The target is Globin-1 from Anadara inaequivalvis.

Target sequence: PSVYDAAAQLTADVKKDLRDSWKVIGSDKKGNGVALMTTLFADNQETIGYFKRLGDVSQGMANDKLRGHSITLMYALQNFIDQLDNPDDLVCVVEKFAVNHITRKISAAEFGKINGPIKKVLASKNFGDKYANAWAKLVAVVQAAL

Starting minibinder sequence: MEAEEMIEELEKFEKESIQRKLDLYEEIDKNPNLSKKQKSQLKMDIIFAISDLMDAVQEIKEELSQ

Modelled complex:
């Protein structure tokens, strides 16, 4: 499906769920960002190879580069949330984000591995499957651009 | 200067540069003179600049460690 077709699946209910959960998750970009990335690596050790520039990712919060990357990821997600009501602008920022991943040869399927970690971070803040499903729809917009 | 000291200075530069870029991101976000679209595009460009910086620093560190 096109990026626009995927963005169309972000219904009013999905957008509300994204915003409600982001209000909590996005309030601690450093902590939740590092949790997201370390969960990705713990559950999907094969993905570590895409992030050699980060050094020893097993050090978690103590690794300045992992912390920096995690914060930038969270700001990218913030940017997506801010554009939920303007599909053209959302697609624009999603496509810019996707270019960065294409140049690192991260496929749509590989990017989709973030859904499990997102679900775990959401669950750690008492956001259940309804919210994980909403985030999977936002991830699908990124996957459509890859 | 020894390679270890050069790497330490490079890492300090990297950390400070990332923080400065995040500070700029926040300033762009709250700037009333920029459209929502301009803010979105500039913020994403800053995020990529951080990623590129980290890549470049890693390459330099690898060369210094040979």

All structures and changes in binding described here are computed predictions, with nothing measured at the bench.

## Variant 1: Q41N + I47V + Q58Y

Q41N + I47V + Q58Y makes no predicted difference, faring as poorly as the starting design. All three mutations lie in the binder's second helix, where they shorten an amide, trim a hydrophobic side chain and add an aromatic ring. Neither sequence can be placed reliably on the target, so the start remains the running best.

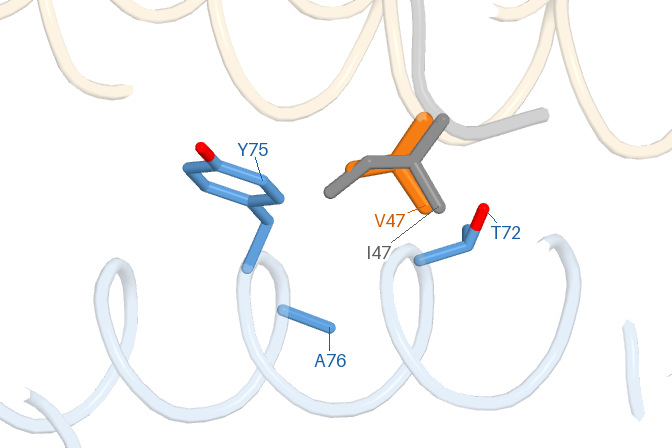
I47V near target T72, Y75 and A76, with the old side chain in gray, the new one in orange and target residues in blue. Throughout, dashed lines are the polar contacts of just the one model drawn; a bond that most other predictions lack is treated as absent in the text.

## Variant 2: Q58E

Q58E leaves the prediction just as poor. It puts a negative charge on helix 2 with little change in shape, and there is still no trustworthy binding mode from which to read contacts. The mutation is dropped.

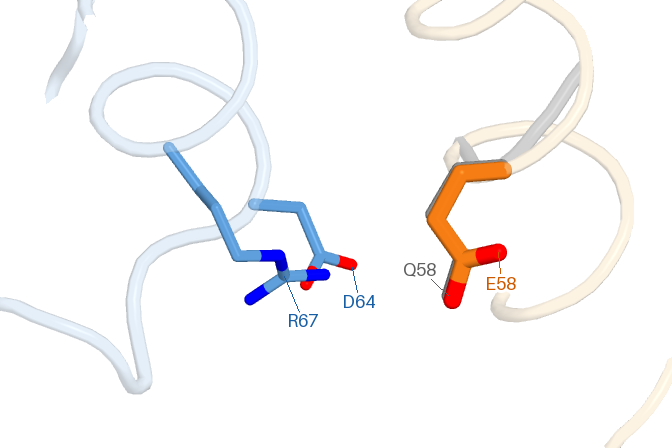
Q58E with target D64 and R67, the old binder superimposed on the new pose.

## Variant 3: Y25V + F48Y + Q58D

The calculation is indifferent to Y25V + F48Y + Q58D. Helix 1 loses an aromatic ring and helix 2 gains a hydroxyl and a short acid, but the binder's placement stays uncertain. The starting sequence is retained.

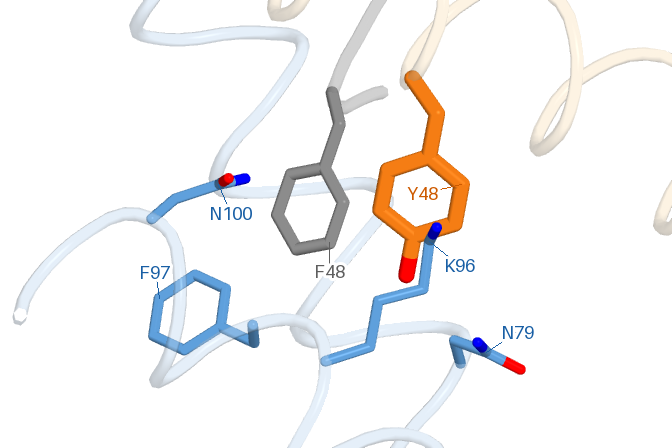
F48Y with target N79, K96, F97 and N100.

## Variant 4: S40A + I47V

S40A + I47V is favored by the calculation and becomes the running best. Helix 2 now has a defined position on the target. Binder A40 rests against target Q83 and makes a backbone hydrogen bond with N79, while binder V47 sits on target T72, Y75 and A76.

Both new side chains are smaller and nonpolar, which may let the helix lie closer to the surface. I47V did not rescue variant 1, hinting that S40A matters, but the accompanying mutations differ and neither is tested alone.

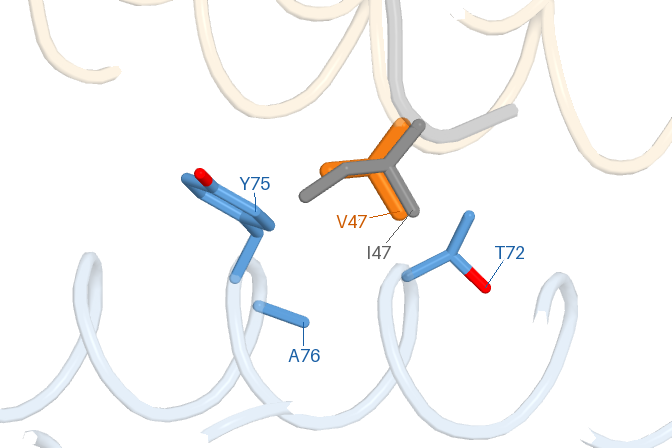
I47V with target T72, Y75 and A76.

## Variant 5: F48I

The predicted effect of F48I is strongly positive, and it is carried forward. The phenylalanine on helix 2 lay against target K96, F97 and N100. Isoleucine keeps K96 and N100 but gives up F97, and binder M54 also loses touch with target G68.

The contacts alone do not explain so large a gain. One plausible reading is that the rigid ring is too bulky here, and a compact aliphatic group lets the surrounding helix seat better.

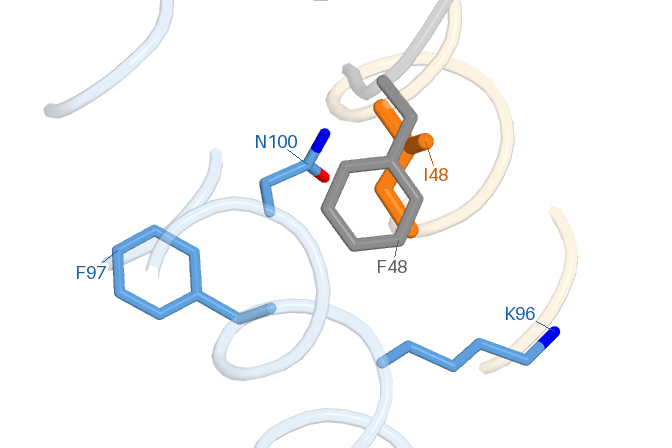
F48I with target K96, F97 and N100.

## Variant 6: E11Y + I48Y + Q58S

E11Y + I48Y + Q58S is predicted to be very damaging and is discarded. On binder helix 1, Y11 still touches target K65 but cannot form the glutamate's salt bridge. On helix 2, S58 keeps the contact with target R53, and Y48 adds hydrogen bonds to the backbone of target K96 and N100.

Meanwhile, binder M44 separates from target F80, V47 from target Y75, and K15 loses its salt bridge to target D64. A ring at 48 may be displacing its neighbors, consistent with variant 5, although the blame cannot be assigned to one mutation.

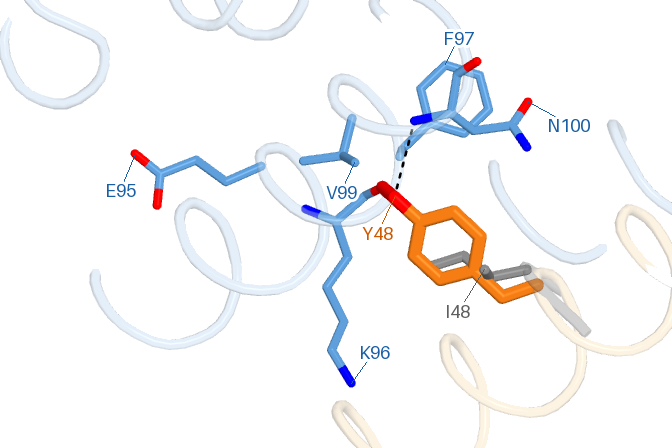
I48Y with target E95, K96, F97, V99 and N100.

## Variant 7: K36N + K37H + Q41N

The calculation favors K36N + K37H + Q41N, so all three join the running best. They sit at the start of helix 2. Binder K36 only grazed target Q83, whereas N36 hydrogen bonds to both Q83 and D89. Binder H37 keeps the lysine's contact with target D89 and adds a hydrogen bond. At 41, contact with target C92 gives way to a hydrogen bond with K96.

Shorter polar side chains seem to suit this polar patch, perhaps because they have less flexibility to lose on forming hydrogen bonds. Their individual contributions are unresolved.

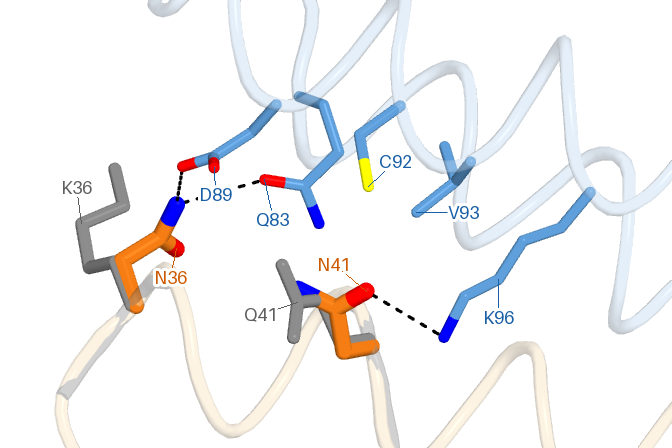
Q41N and K36N with target Q83, D89, C92, V93 and K96.

## Variant 8: H37N + K43L + M54S

H37N + K43L + M54S, all in helix 2, has a large negative predicted effect and is not kept. Binder N37 engages target D89 much as histidine did. L43, however, loses the salt bridge to target D82 and only brushes N79. S54 gives up the methionine's packing against target K65 and H69 for a marginal contact with R53.

Binder E14 and I50 also lose their links to target K65 and T72, respectively. The missing charge at 43 and missing bulk at 54 are both reasonable suspects.

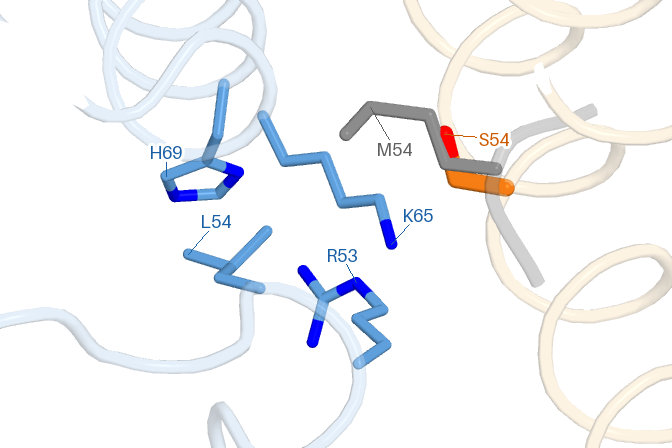
M54S with target R53, L54, K65 and H69.

## Variant 9: A40R

A40R is strongly disfavored by the calculation, so alanine stays. The arginine retains the contacts with target N79 and Q83, reaches V93 and forms a salt bridge with D89. In exchange, binder H37 loses its hydrogen bond to target D89, N36 its bond to target Q83, and distant E14 its salt bridge to target K65.

The long side chain probably crowds this end of helix 2 and competes for an acid that already has a partner. A new salt bridge has to be weighed against what it displaces.

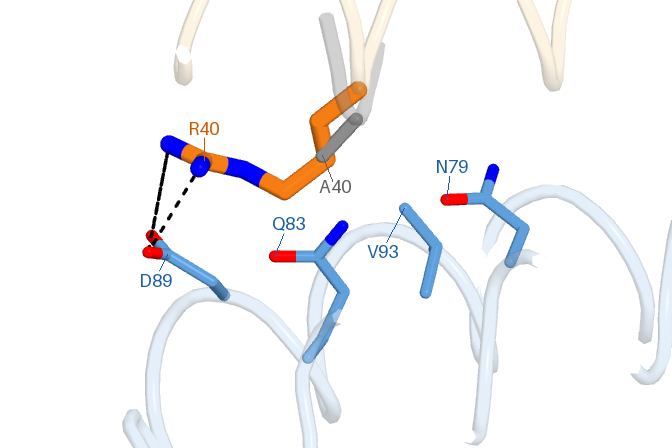
A40R with target N79, Q83, D89 and V93.

## Variant 10: K43N

K43N is predicted to be damaging, and the running best keeps its lysine. That helix 2 side chain lies along target N79 and pairs its charge with D82. Asparagine, short and neutral, hardly reaches N79 and forms no salt bridge. Leucine lost the same interactions in variant 8, suggesting that this position needs length and positive charge.

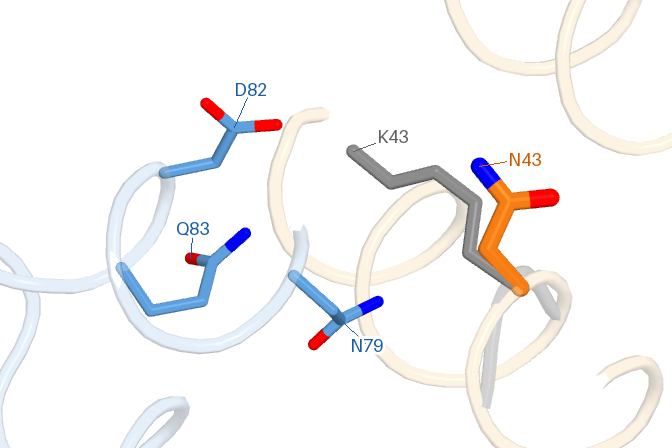
K43N with target N79, D82 and Q83.

## Variant 11: L22Y + S51Q

For L22Y + S51Q the predicted effect is sharply negative, and neither is adopted. On binder helix 1, Y22 keeps the leucine's contacts with target I71 and Y75 and adds a hydrogen bond to T72. On helix 2, S51 had hydrogen bonded to target N100 and R104, but glutamine instead bonds to H69 and leans on T72.

Binder E26 also loses its hydrogen bond to target Y75, and K15 its salt bridge to target D64. Despite some new packing elsewhere, the larger side chains appear to shift the binder away from established polar partners.

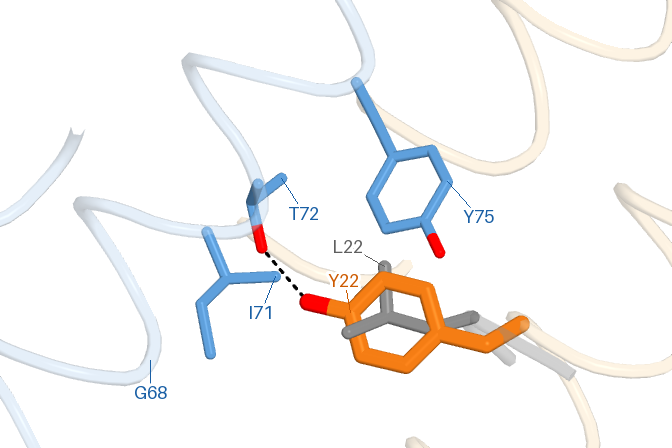
L22Y with target G68, I71, T72 and Y75.

## Variant 12: L22N

L22N is heavily disfavored by the calculation, and leucine remains. Asparagine still touches target Y75 but no longer I71. Neighboring contacts on helix 1 rearrange too: binder I18 and K21 pick up target G68 and T72, while binder E26 stops packing against Y75.

Since asparagine is not much smaller than leucine, the likely problem is a polar amide facing a hydrophobic patch. Together with variant 11, this points toward a medium-sized aliphatic residue at 22.

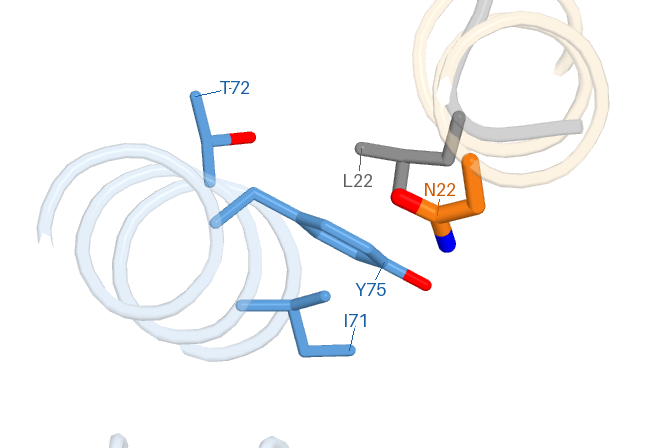
L22N with target I71, T72 and Y75.

## Variant 13: E11D + Q58Y

E11D + Q58Y is predicted to be advantageous and becomes the running best. Binder E11 had no consistent partner in the preceding best, whereas D11 forms a salt bridge from helix 1 to target K65. On helix 2, Y58 extends the glutamine's contact with target R53 to include K52. Binder N36 loses its hydrogen bond to target Q83.

Aromatic rings pack well along lysine and arginine side chains, so either mutation could contribute. Q58Y brought no rescue in variant 1, and may be useful only once the binder is seated.

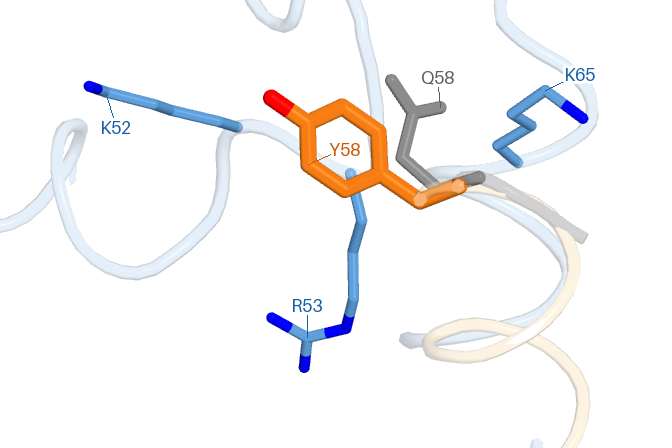
Q58Y with target K52, R53 and K65.

## Variant 14: D23E + K30E

D23E + K30E is predicted to be tolerated, with essentially no change, and the running best stands. Neither helix 1 position engages the target consistently before or after, which probably explains why even a charge reversal matters so little. Elsewhere, binder L22 gains contact with target I71 while M44 loses contact with target N79.

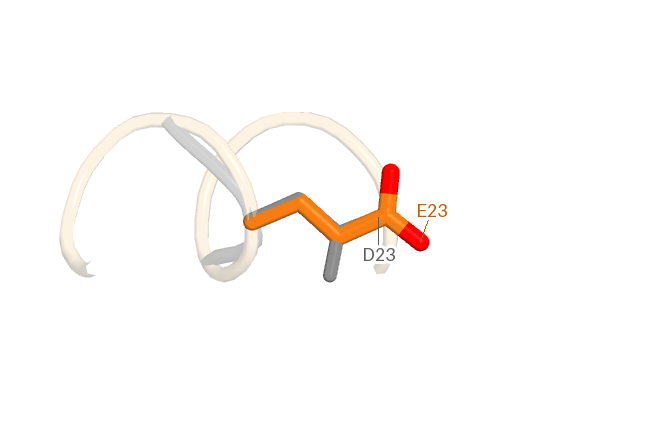
D23E, with no target residue near enough to show.

## Variant 15: M44Y + D45K + I48T

The calculation strongly disfavors M44Y + D45K + I48T, and the set is rejected. In the running best, M44 nestles among target A76, N79, F80, V93 and K96. Binder D45 forms a salt bridge with that same lysine, and I48 packs against it.

With the middle of helix 2 rewritten, the binder can no longer be placed reliably, so there are no new contacts to interpret. Tyrosine may overfill the methionine's site, K45 may repel target K96, and threonine offers less nonpolar surface. Any combination could be responsible.

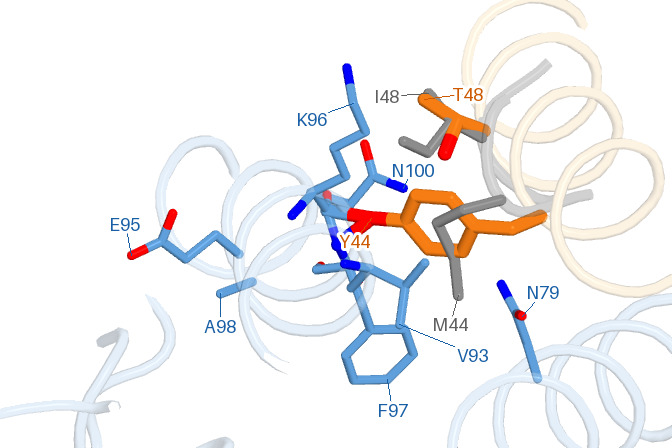
M44Y and I48T with target residues including N79, V93, K96, F97 and N100.

## Variant 16: H37K + D55W

H37K + D55W comes out about neutral in the calculation and is not carried forward. On binder helix 2, K37 replaces a hydrogen bond to target D89 with a salt bridge. W55 packs against target R53 and R104, where aspartate had paired with their charges.

Binder N36 gains hydrogen bonds to target Q83 and D89, while K15 loses target D64 and S51 its bond to target R104. These gains and losses may simply cancel.

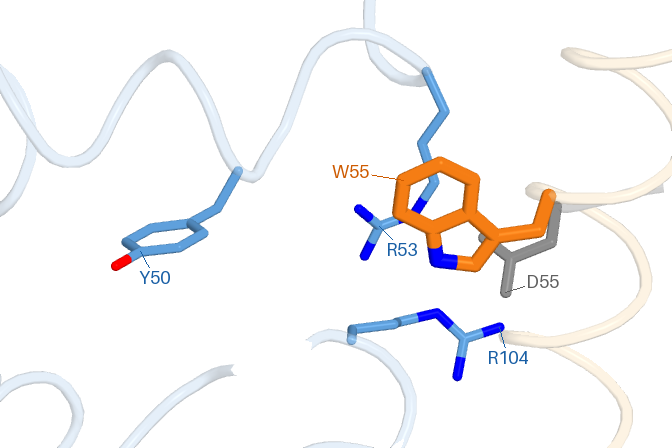
D55W with target Y50, R53 and R104.

## Variant 17: K30E + K61E + E63K

K30E + K61E + E63K has a slightly positive predicted effect, enough to become the running best. Near the end of helix 2, binder K61 had put a positive charge beside target K65, and E61 turns that into a salt bridge. Binder L22 also gains contact with target I71.

Positions 30 and 63 have no stable target partner in either form, and K30E was part of neutral variant 14. K61E is therefore the likeliest source of the small gain, though it is not isolated.

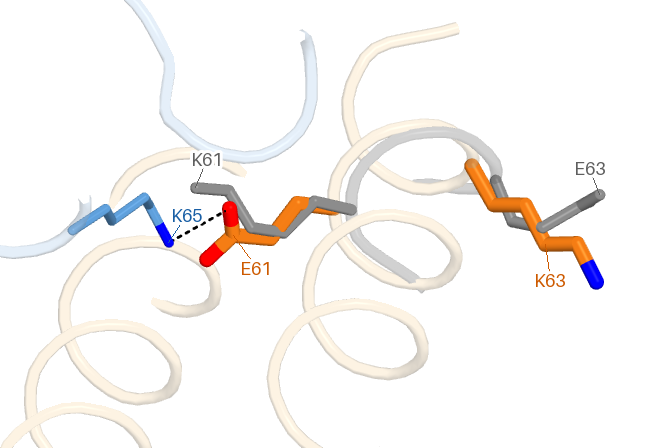
K61E and E63K with target K65.

## The resulting design

Variant 17 is the best overall, with a confidently modelled interface and far better predicted binding than the start. It carries E11D + K30E + K36N + K37H + S40A + Q41N + I47V + F48I + Q58Y + K61E + E63K.

Final sequence: MEAEEMIEELDKFEKESIQRKLDLYEEIDENPNLSNHQKANLKMDIVIAISDLMDAVYEIEEKLSQ

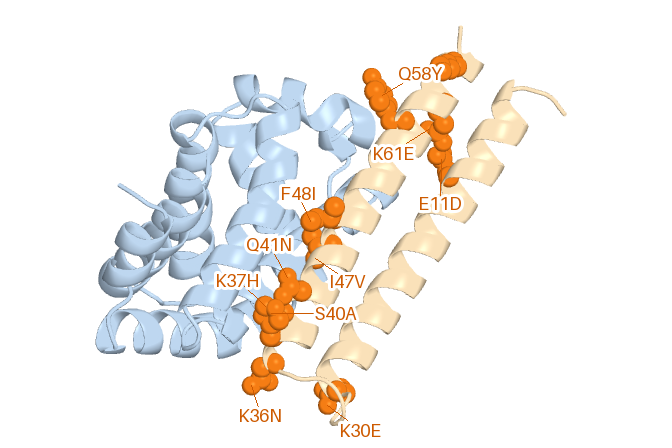
The final complex, with the target in pale blue, the binder in pale orange and side chains that differ from the start as orange spheres.

## What this target wants from a binder

The predictions favor a nonpolar center built from small and medium side chains. On binder helix 2, that means alanine at 40, methionine at 44 reaching toward target F80 and V93, valine at 47 over target T72, Y75 and A76, and isoleucine at 48 against target K96. Helix 1 adds leucine at 22 on target I71 and Y75. Single mutations support the choices at 22, 40 and 48, while 44 and 47 were changed only in combinations.

Around that center, the calculation favors matched charges and short hydrogen-bonding groups. Binder K43 facing target D82 is the best-supported charge pair. The binder's acids meet target K65 (from 11, 14 and 61), K96 (from 45), and R53 and R104 (from 55, where tryptophan was tolerated alongside H37K). Binder H37, N41 and S51 supply hydrogen bonds, and M54 and Y58 pack against the target's basic side chains.

The predictions argue against a long side chain at 40, an aromatic ring at 48, a polar amide at 22 and loss of the lysine at 43. More tentatively, they discourage extra bulk at 22, 44 and 51, and positive charge beside target K65 or K96. Several disfavored variants gain contacts at the mutated position while losing others, so the better predicted fit is usually the side chain that also lets its neighbors keep their partners.